Q: The target is a phage portal protein, possibly just one domain: MSDLSVFFAQNASIEVTEEVVVSERFKAKDSTQPVPWKLRSMTEEEDEYIRKAVTKRVKGKNGVYTTETDHNEYLAKLAVTSVVFPNLKDVDLQKSYGVLGAESLLRKMLLPGEYTTLLQKVQEINGFDKDMNELVDEVKN

The starting nanobody, numbered sequentially rather than by an antibody scheme, is: QVQLQESGGGLVQAGGSLRLSCAASGSFSAQKSHGWYRQAPGKQREFVAISKGDKDKDAGSVKGRFTISRDNAKNTVYLQMNSLEPEDTAVYYCNVKFFKIQYWGQGTQVTVSA

The two are predicted to dock like this:
Amino acid sequence: MSDLSVFFAQNASIEVTEEVVVSERFKAKDSTQPVPWKLRSMTEEEDEYIRKAVTKRVKGKNGVYTTETDHNEYLAKLAVTSVVFPNLKDVDLQKSYGVLGAESLLRKMLLPGEYTTLLQKVQEINGFDKDMNELVDEVKN
Amino acid sequence: QVQLQESGGGLVQAGGSLRLSCAASGSFSAQKSHGWYRQAPGKQREFVAISKGDKDKDAGSVKGRFTISRDNAKNTVYLQMNSLEPEDTAVYYCNVKFFKIQYWGQGTQVTVSA
Repeated sequence: MSDLSVFFAQNASIEVTEEVVVSERFKAKDSTQPVPWKLRSMTEEEDEYIRKAVTKRVKGKNGVYTTETDHNEYLAKLAVTSVVFPNLKDVDLQKSYGVLGAESLLRKMLLPGEYTTLLQKVQEINGFDKDMNELVDEVKN
Repeated sequence: QVQLQESGGGLVQAGGSLRLSCAASGSFSAQKSHGWYRQAPGKQREFVAISKGDKDKDAGSVKGRFTISRDNAKNTVYLQMNSLEPEDTAVYYCNVKFFKIQYWGQGTQVTVSA
């Protein structure tokens, strides 16, 4: 009974979601509890799309092209893609902060430390933080 | 857009010490790791040490003899190598990793004579 059925899209739990307290400053009416943000994992296809959007070719010496990646824009696009709630693309929410666009909204909404917290959680839910974990496993060998 | 330049390599007798430096363009951040790898002739490149955030790790093969450190003001990463053995002879490479994107230096030769 070894077959491919567990790998079919309709049978797999491909997307991981997680509720995270990004900020203590956003509370429901009459509540002292902060409203958690909801994050999702993304596919390799989604990550590749983002990487292409933030990477440009730069002409180097002798006419040979190299690539440059805008790291801050990459982080912002990853965060916007990962946040399911609040809906950063909501027009009324953006207007309430006087901005256009989800990336600008994040930067207006969050304190620097809160933005760093969000980015760390995005790294974790997508498995990008494996370089330290893999080195622990190598030491055990 | 990260450029890395190693320095500090050379010839040293067994038991000696060397300090490698890696000057990096661009700023350090919590999302970037900084590491050292080495490649001896005829062998695959191997991990030596890595630093990310406030965490550092070294390979079991160097047995705590090597210490990675950073000077954020100079955008420089160091590898302090003590109690060097002939088996440590290799080209040492500085590496920066940002998610799936990696940047490598040109390498610096370390030669440890018996």

A: All structures and binding changes here are computed predictions, not observations.

Q: The nanobody's Q31, in CDR1, rests against the target's L75 and Q123. Would Q31A impair recognition?

A: No, predicted recognition improves, making this the current lead. A31 only grazes Q123, but the nanobody shifts, and its A30 meets the target's L119 and hydrogen-bonds to Q123 through the backbone. A smaller side chain may let the loop settle closer.

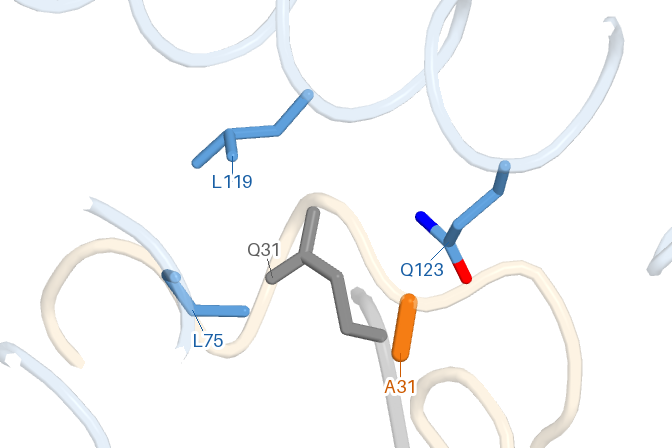
Q31A near L75, L119 and Q123, with the old side chain gray, the new orange and target residues blue. Throughout, dashed lines are the polar contacts of just the one model drawn; the text follows the consensus of the predictions, so the two can differ.

Q: In CDR3, F99 sits among target residues including Y74, L78 and F128, while Y103 hydrogen-bonds to H71. Does F99N+Y103T leave binding intact?

A: No, predicted binding is far worse, with no reliable pose. Losing two aromatic contacts may be responsible, but neither mutation is isolated.

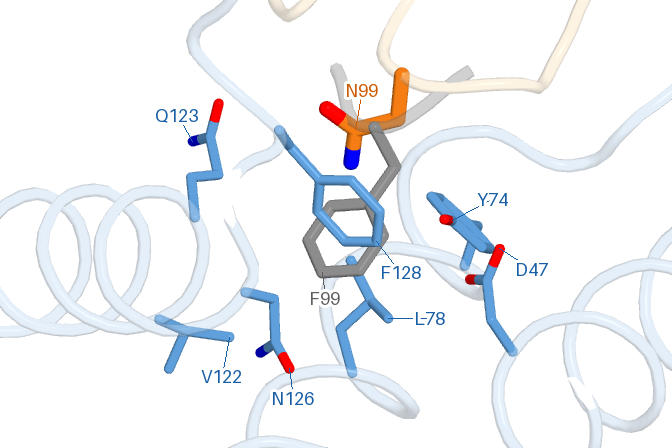
F99N near the target's Y74, L78 and F128.

Q: In CDR1, S27 brushes the target around L75 and L119, and F28 lies against H71. Does S27L+F28Y improve or worsen binding?

A: It worsens predicted binding. L27 only skims T116 and L119, and Y28 finds no stable partner. The nanobody's F99 also loses some packing, suggesting the disturbance spreads beyond CDR1.

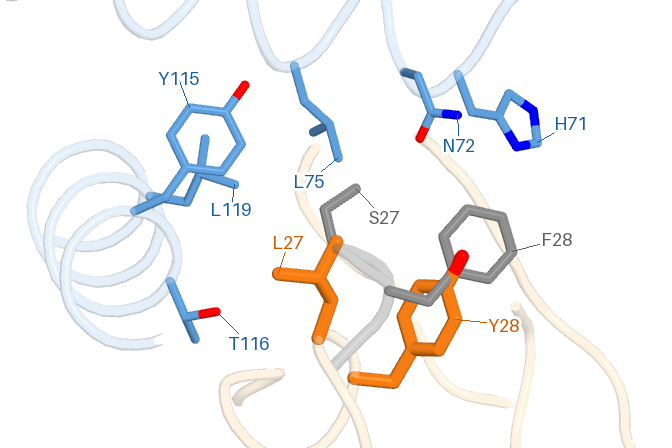
S27L+F28Y near the target's H71, L75, T116 and L119.

Q: F28 touches the target's H71, and CDR3's F98 contacts L75, L78, L119 and Q123. Can I order F28L+F98I without risking binding?

A: No, expect a large drop. No convincing pose emerges. This arrangement may depend on one or both rings.

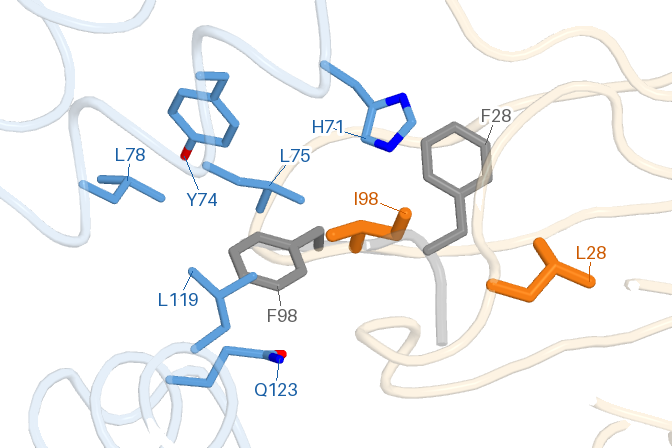
F28L+F98I near the target's H71, L75, L78 and L119.

Q: CDR2's K52 touches the target's D129 and L135, and F99 still sits among Y74, L78 and F128. K52F+F99G would impair recognition. True?

A: Not true; predicted recognition improves, and this becomes the current lead. In a shifted pose, F52 lies across Q120, Q123, E124 and D129, while G99's backbone hydrogen-bonds to Q123. The new ring and a more flexible CDR3 may both help. Either way, position 99 can do without its ring.

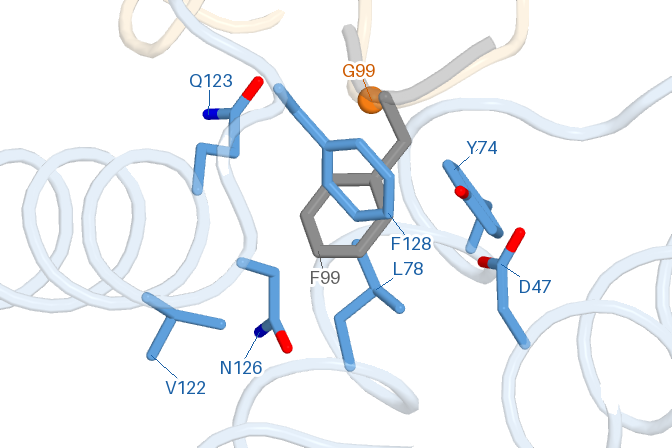
F99G near the target's Y74, Q123 and F128.

Q: F28 now barely reaches the target's H71 and N72. CDR3's K100 forms a salt bridge with E44 but lies near the positive R51. Does F28L+K100S preserve binding?

A: Yes, and predicted binding improves, so both carry forward. The pose shifts, L28 has no steady partner, and S100 hydrogen-bonds to D47, R51 and Y74. Serine plausibly suits this polar spot without repelling R51, though its effect is not isolated.

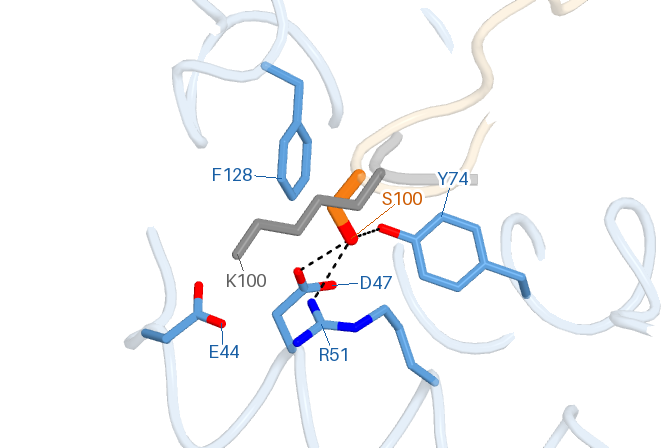
K100S near the target's E44, D47, R51 and Y74.

Q: CDR2's K55 has no steady target contact, and F98 rests on H71 and L75. Is K55I+F98Q better or worse?

A: Far worse, by prediction. The nanobody moves, I55 reaches the target's M132, and Q98 keeps L75 but loses H71. Polar glutamine may cover this patch poorly, though K55I could also contribute.

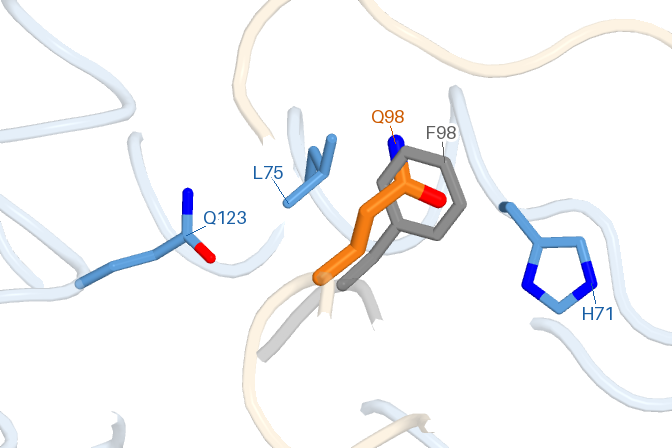
F98Q near the target's H71, L75 and Q123.

Q: Beside F98's patch on the target, CDR3's I101 contacts R51, T69, H71 and Y74. Is F98V+I101T safe to order?

A: No, predicted binding falls sharply, and no dependable pose appears. Both side chains shrink, probably leaving too little nonpolar surface around H71.

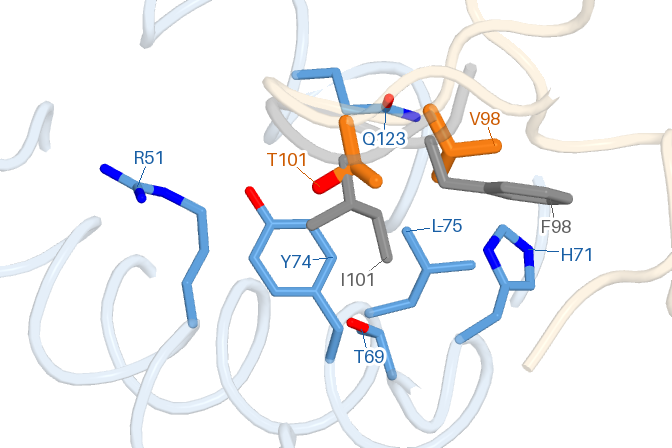
F98V+I101T near the target's R51, H71, Y74 and L75.

Q: CDR2's D56 has no stable partner, while F98 covers the target's H71 and L75. Would D56S+F98R impair recognition?

A: Yes, severely in the prediction, with no trustworthy pose. A charge against L75 is a plausible cause, although D56S is not tested separately.

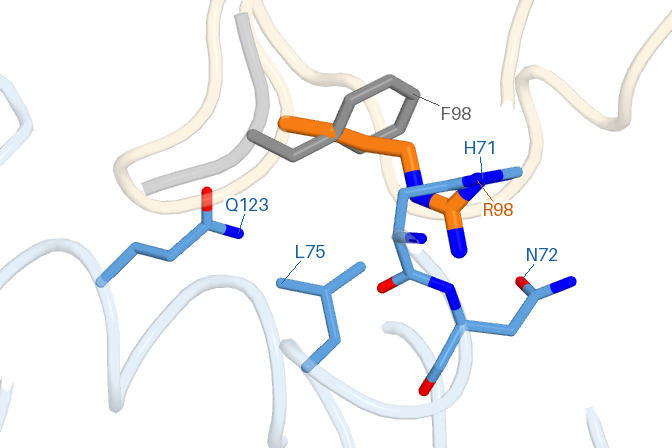
F98R, overlaid on the earlier pose, near the target's H71, N72 and L75.

Q: I101 lies against the target's R51, T69, H71 and Y74. Does I101F alone leave binding intact?

A: No, predicted binding is far weaker. F101 keeps three of those partners but loses H71, and the nanobody's Y103 loses a hydrogen bond to T69's backbone. The ring may fit less well than branched isoleucine.

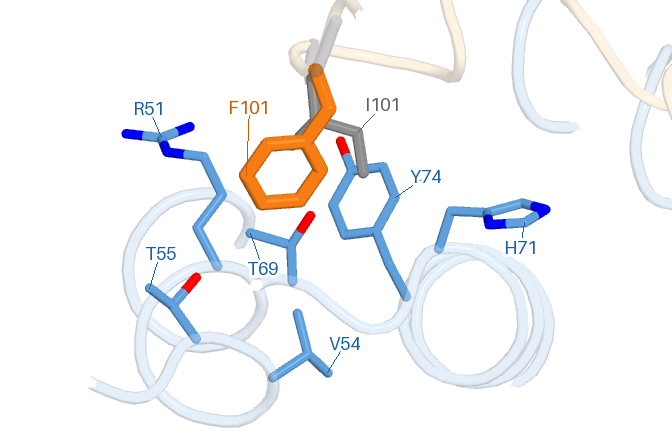
I101F near the target's R51, T69, H71 and Y74.

Q: F52 touches the target's D129, and CDR3's K97 forms a salt bridge with D131. Does F52Y+K97D help or hurt?

A: It hurts predicted binding greatly, leaving no credible pose. D97 would face another negative charge at D131, a likely penalty, though tyrosine's share is unknown.

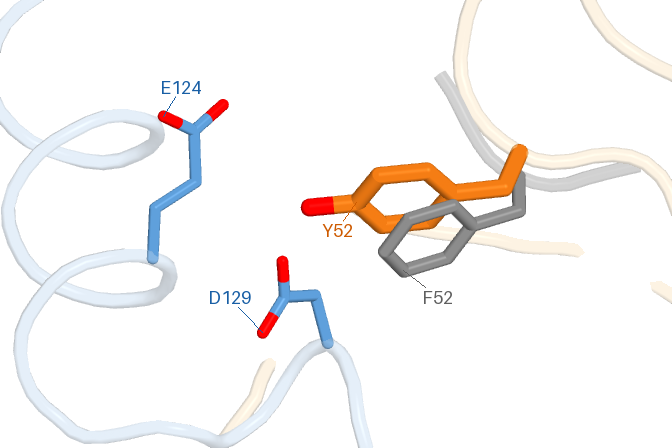
F52Y, overlaid on the earlier pose, near the target's E124 and D129.

Q: CDR1's S33 and CDR2's K55 lack steady target contacts, while K97 pairs with D131. Can I order S33I+K55R+K97R without losing binding?

A: Yes, binding is expected to improve, and this becomes the current lead. The pose shifts and I33 meets F128. R55 forms salt bridges with E124 and D129, while R97 keeps D131 and hydrogen-bonds to F128's backbone. Arginine's reach and multiple donors seem suited to this acidic stretch, but the three mutations share the credit.

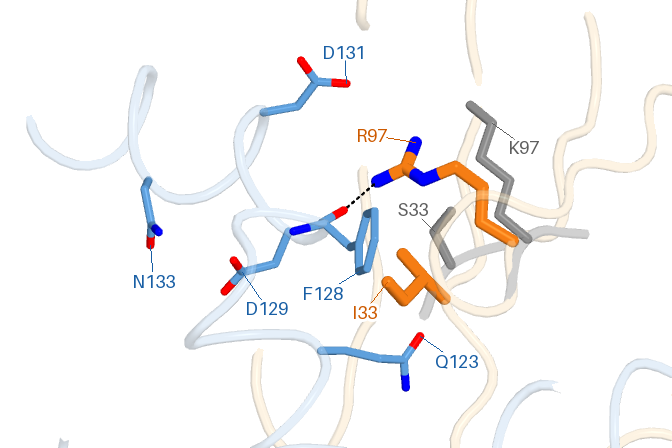
S33I+K97R near the target's F128, D129 and D131.

Q: CDR1's A30 rests on the target's T116. A30Q would impair recognition. True?

A: Not true; predicted recognition stays about level, and the current lead stands. Q30 merely brushes T116 and Q120, so its extra length seems to add little.

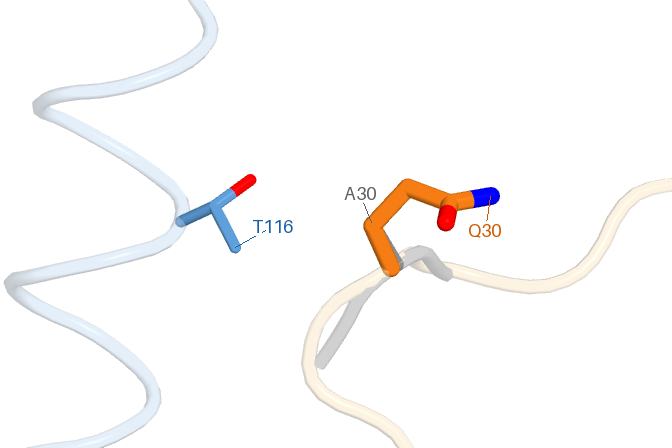
A30Q near the target's T116.

Q: In CDR2, G53 grazes the target's Q120 and D56 grazes M132. I101 contacts R51, T69 and Y74. Does G53A+D56T+I101F preserve binding?

A: No, predicted binding weakens. A53 meets Q120, T56 has no steady partner, and F101 adds V54 and H71, but the nanobody's A30 and I33 lose T116 and F128. Given its earlier result, I101F is the main suspect, despite its added contacts.

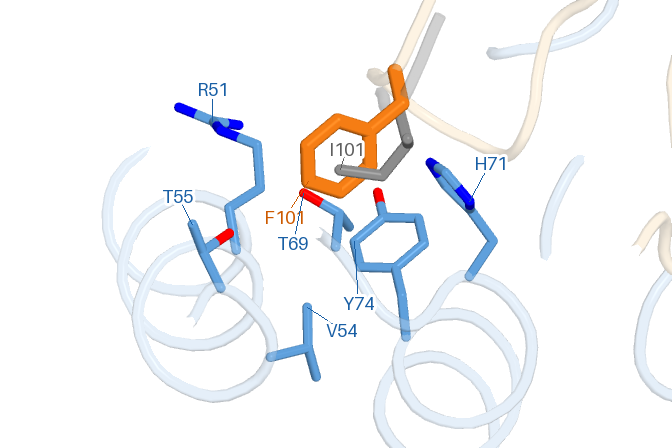
I101F near the target's R51, V54, H71 and Y74.

Q: G53 barely reaches the target's Q120, and F98 lies on H71 and L75. Does G53A+F98I improve or worsen binding?

A: Neither; the prediction is roughly neutral, so the current lead stays. A53 contacts Q120, and I98 keeps both partners. A bulky nonpolar side chain apparently suffices here, so the earlier drop with F28L+F98I may reflect that design's different pose.

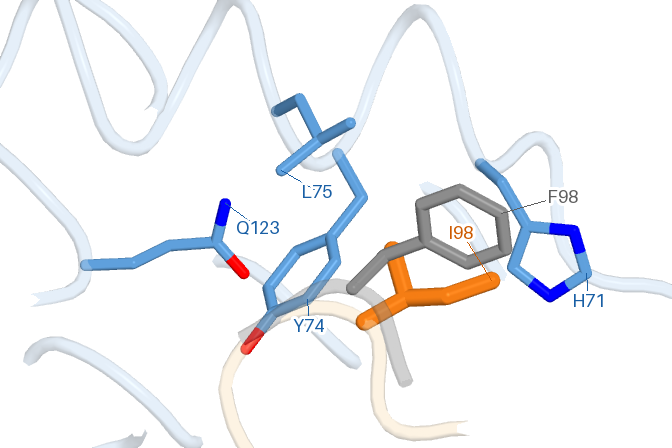
F98I near the target's H71, Y74 and L75.

Q: With G53 just skimming the target's Q120, can I safely order G53A alone?

A: Yes, binding should hold about steady in the model, leaving the current lead unchanged. The added methyl rests on Q120, apparently tolerated without clear benefit.

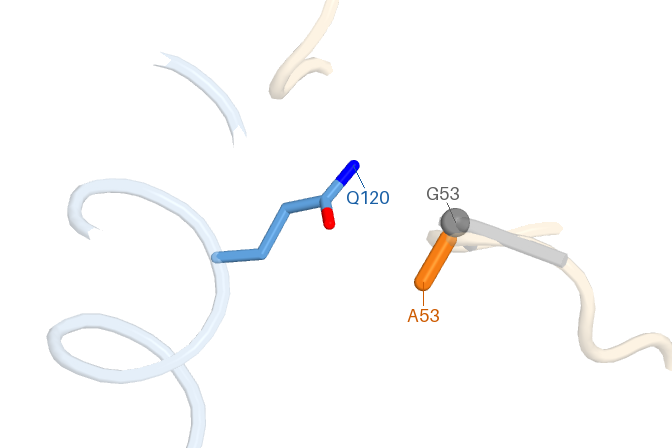
G53A near the target's Q120.

Q: Which design comes out best?

A: The one carrying F28L+Q31A+S33I+K52F+K55R+K97R+F99G+K100S. It has a confidently modelled interface and is predicted to bind far better than the start: QVQLQESGGGLVQAGGSLRLSCAASGSLSAAKIHGWYRQAPGKQREFVAISFGDRDKDAGSVKGRFTISRDNAKNTVYLQMNSLEPEDTAVYYCNVRFGSIQYWGQGTQVTVSA

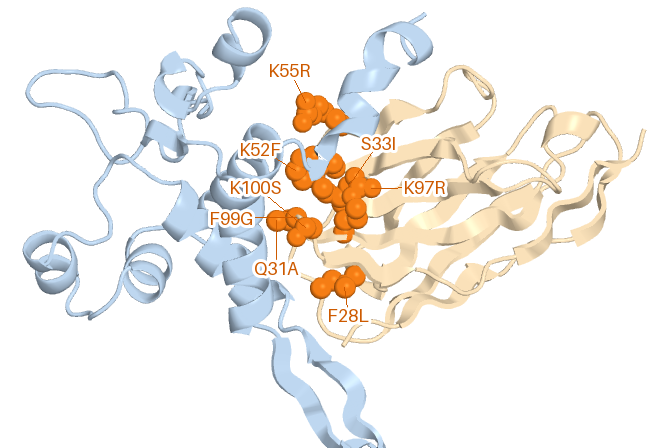
The final complex, with the target pale blue, the nanobody pale orange and side chains differing from the start as orange spheres.

Q: What does this target want from a binder?

A: The predictions favor arginines at nanobody positions 55 and 97, facing the target's acidic E124, D129 and D131, with F52 lying along Q120, Q123 and E124, and I33 against F128. They favor a bulky nonpolar residue at 98 over the target's H71 and L75, and isoleucine at 101 against R51 and Y74. Small residues suit 31 and 99, whose backbones hydrogen-bond to the target's Q123, and serine suits 100, beside D47, R51 and Y74.

They argue against phenylalanine at 101 and, less certainly, against an acid at 97, small or polar residues at 98, and threonine at 101. Most of these preferences come from combined mutations and may depend on the pose.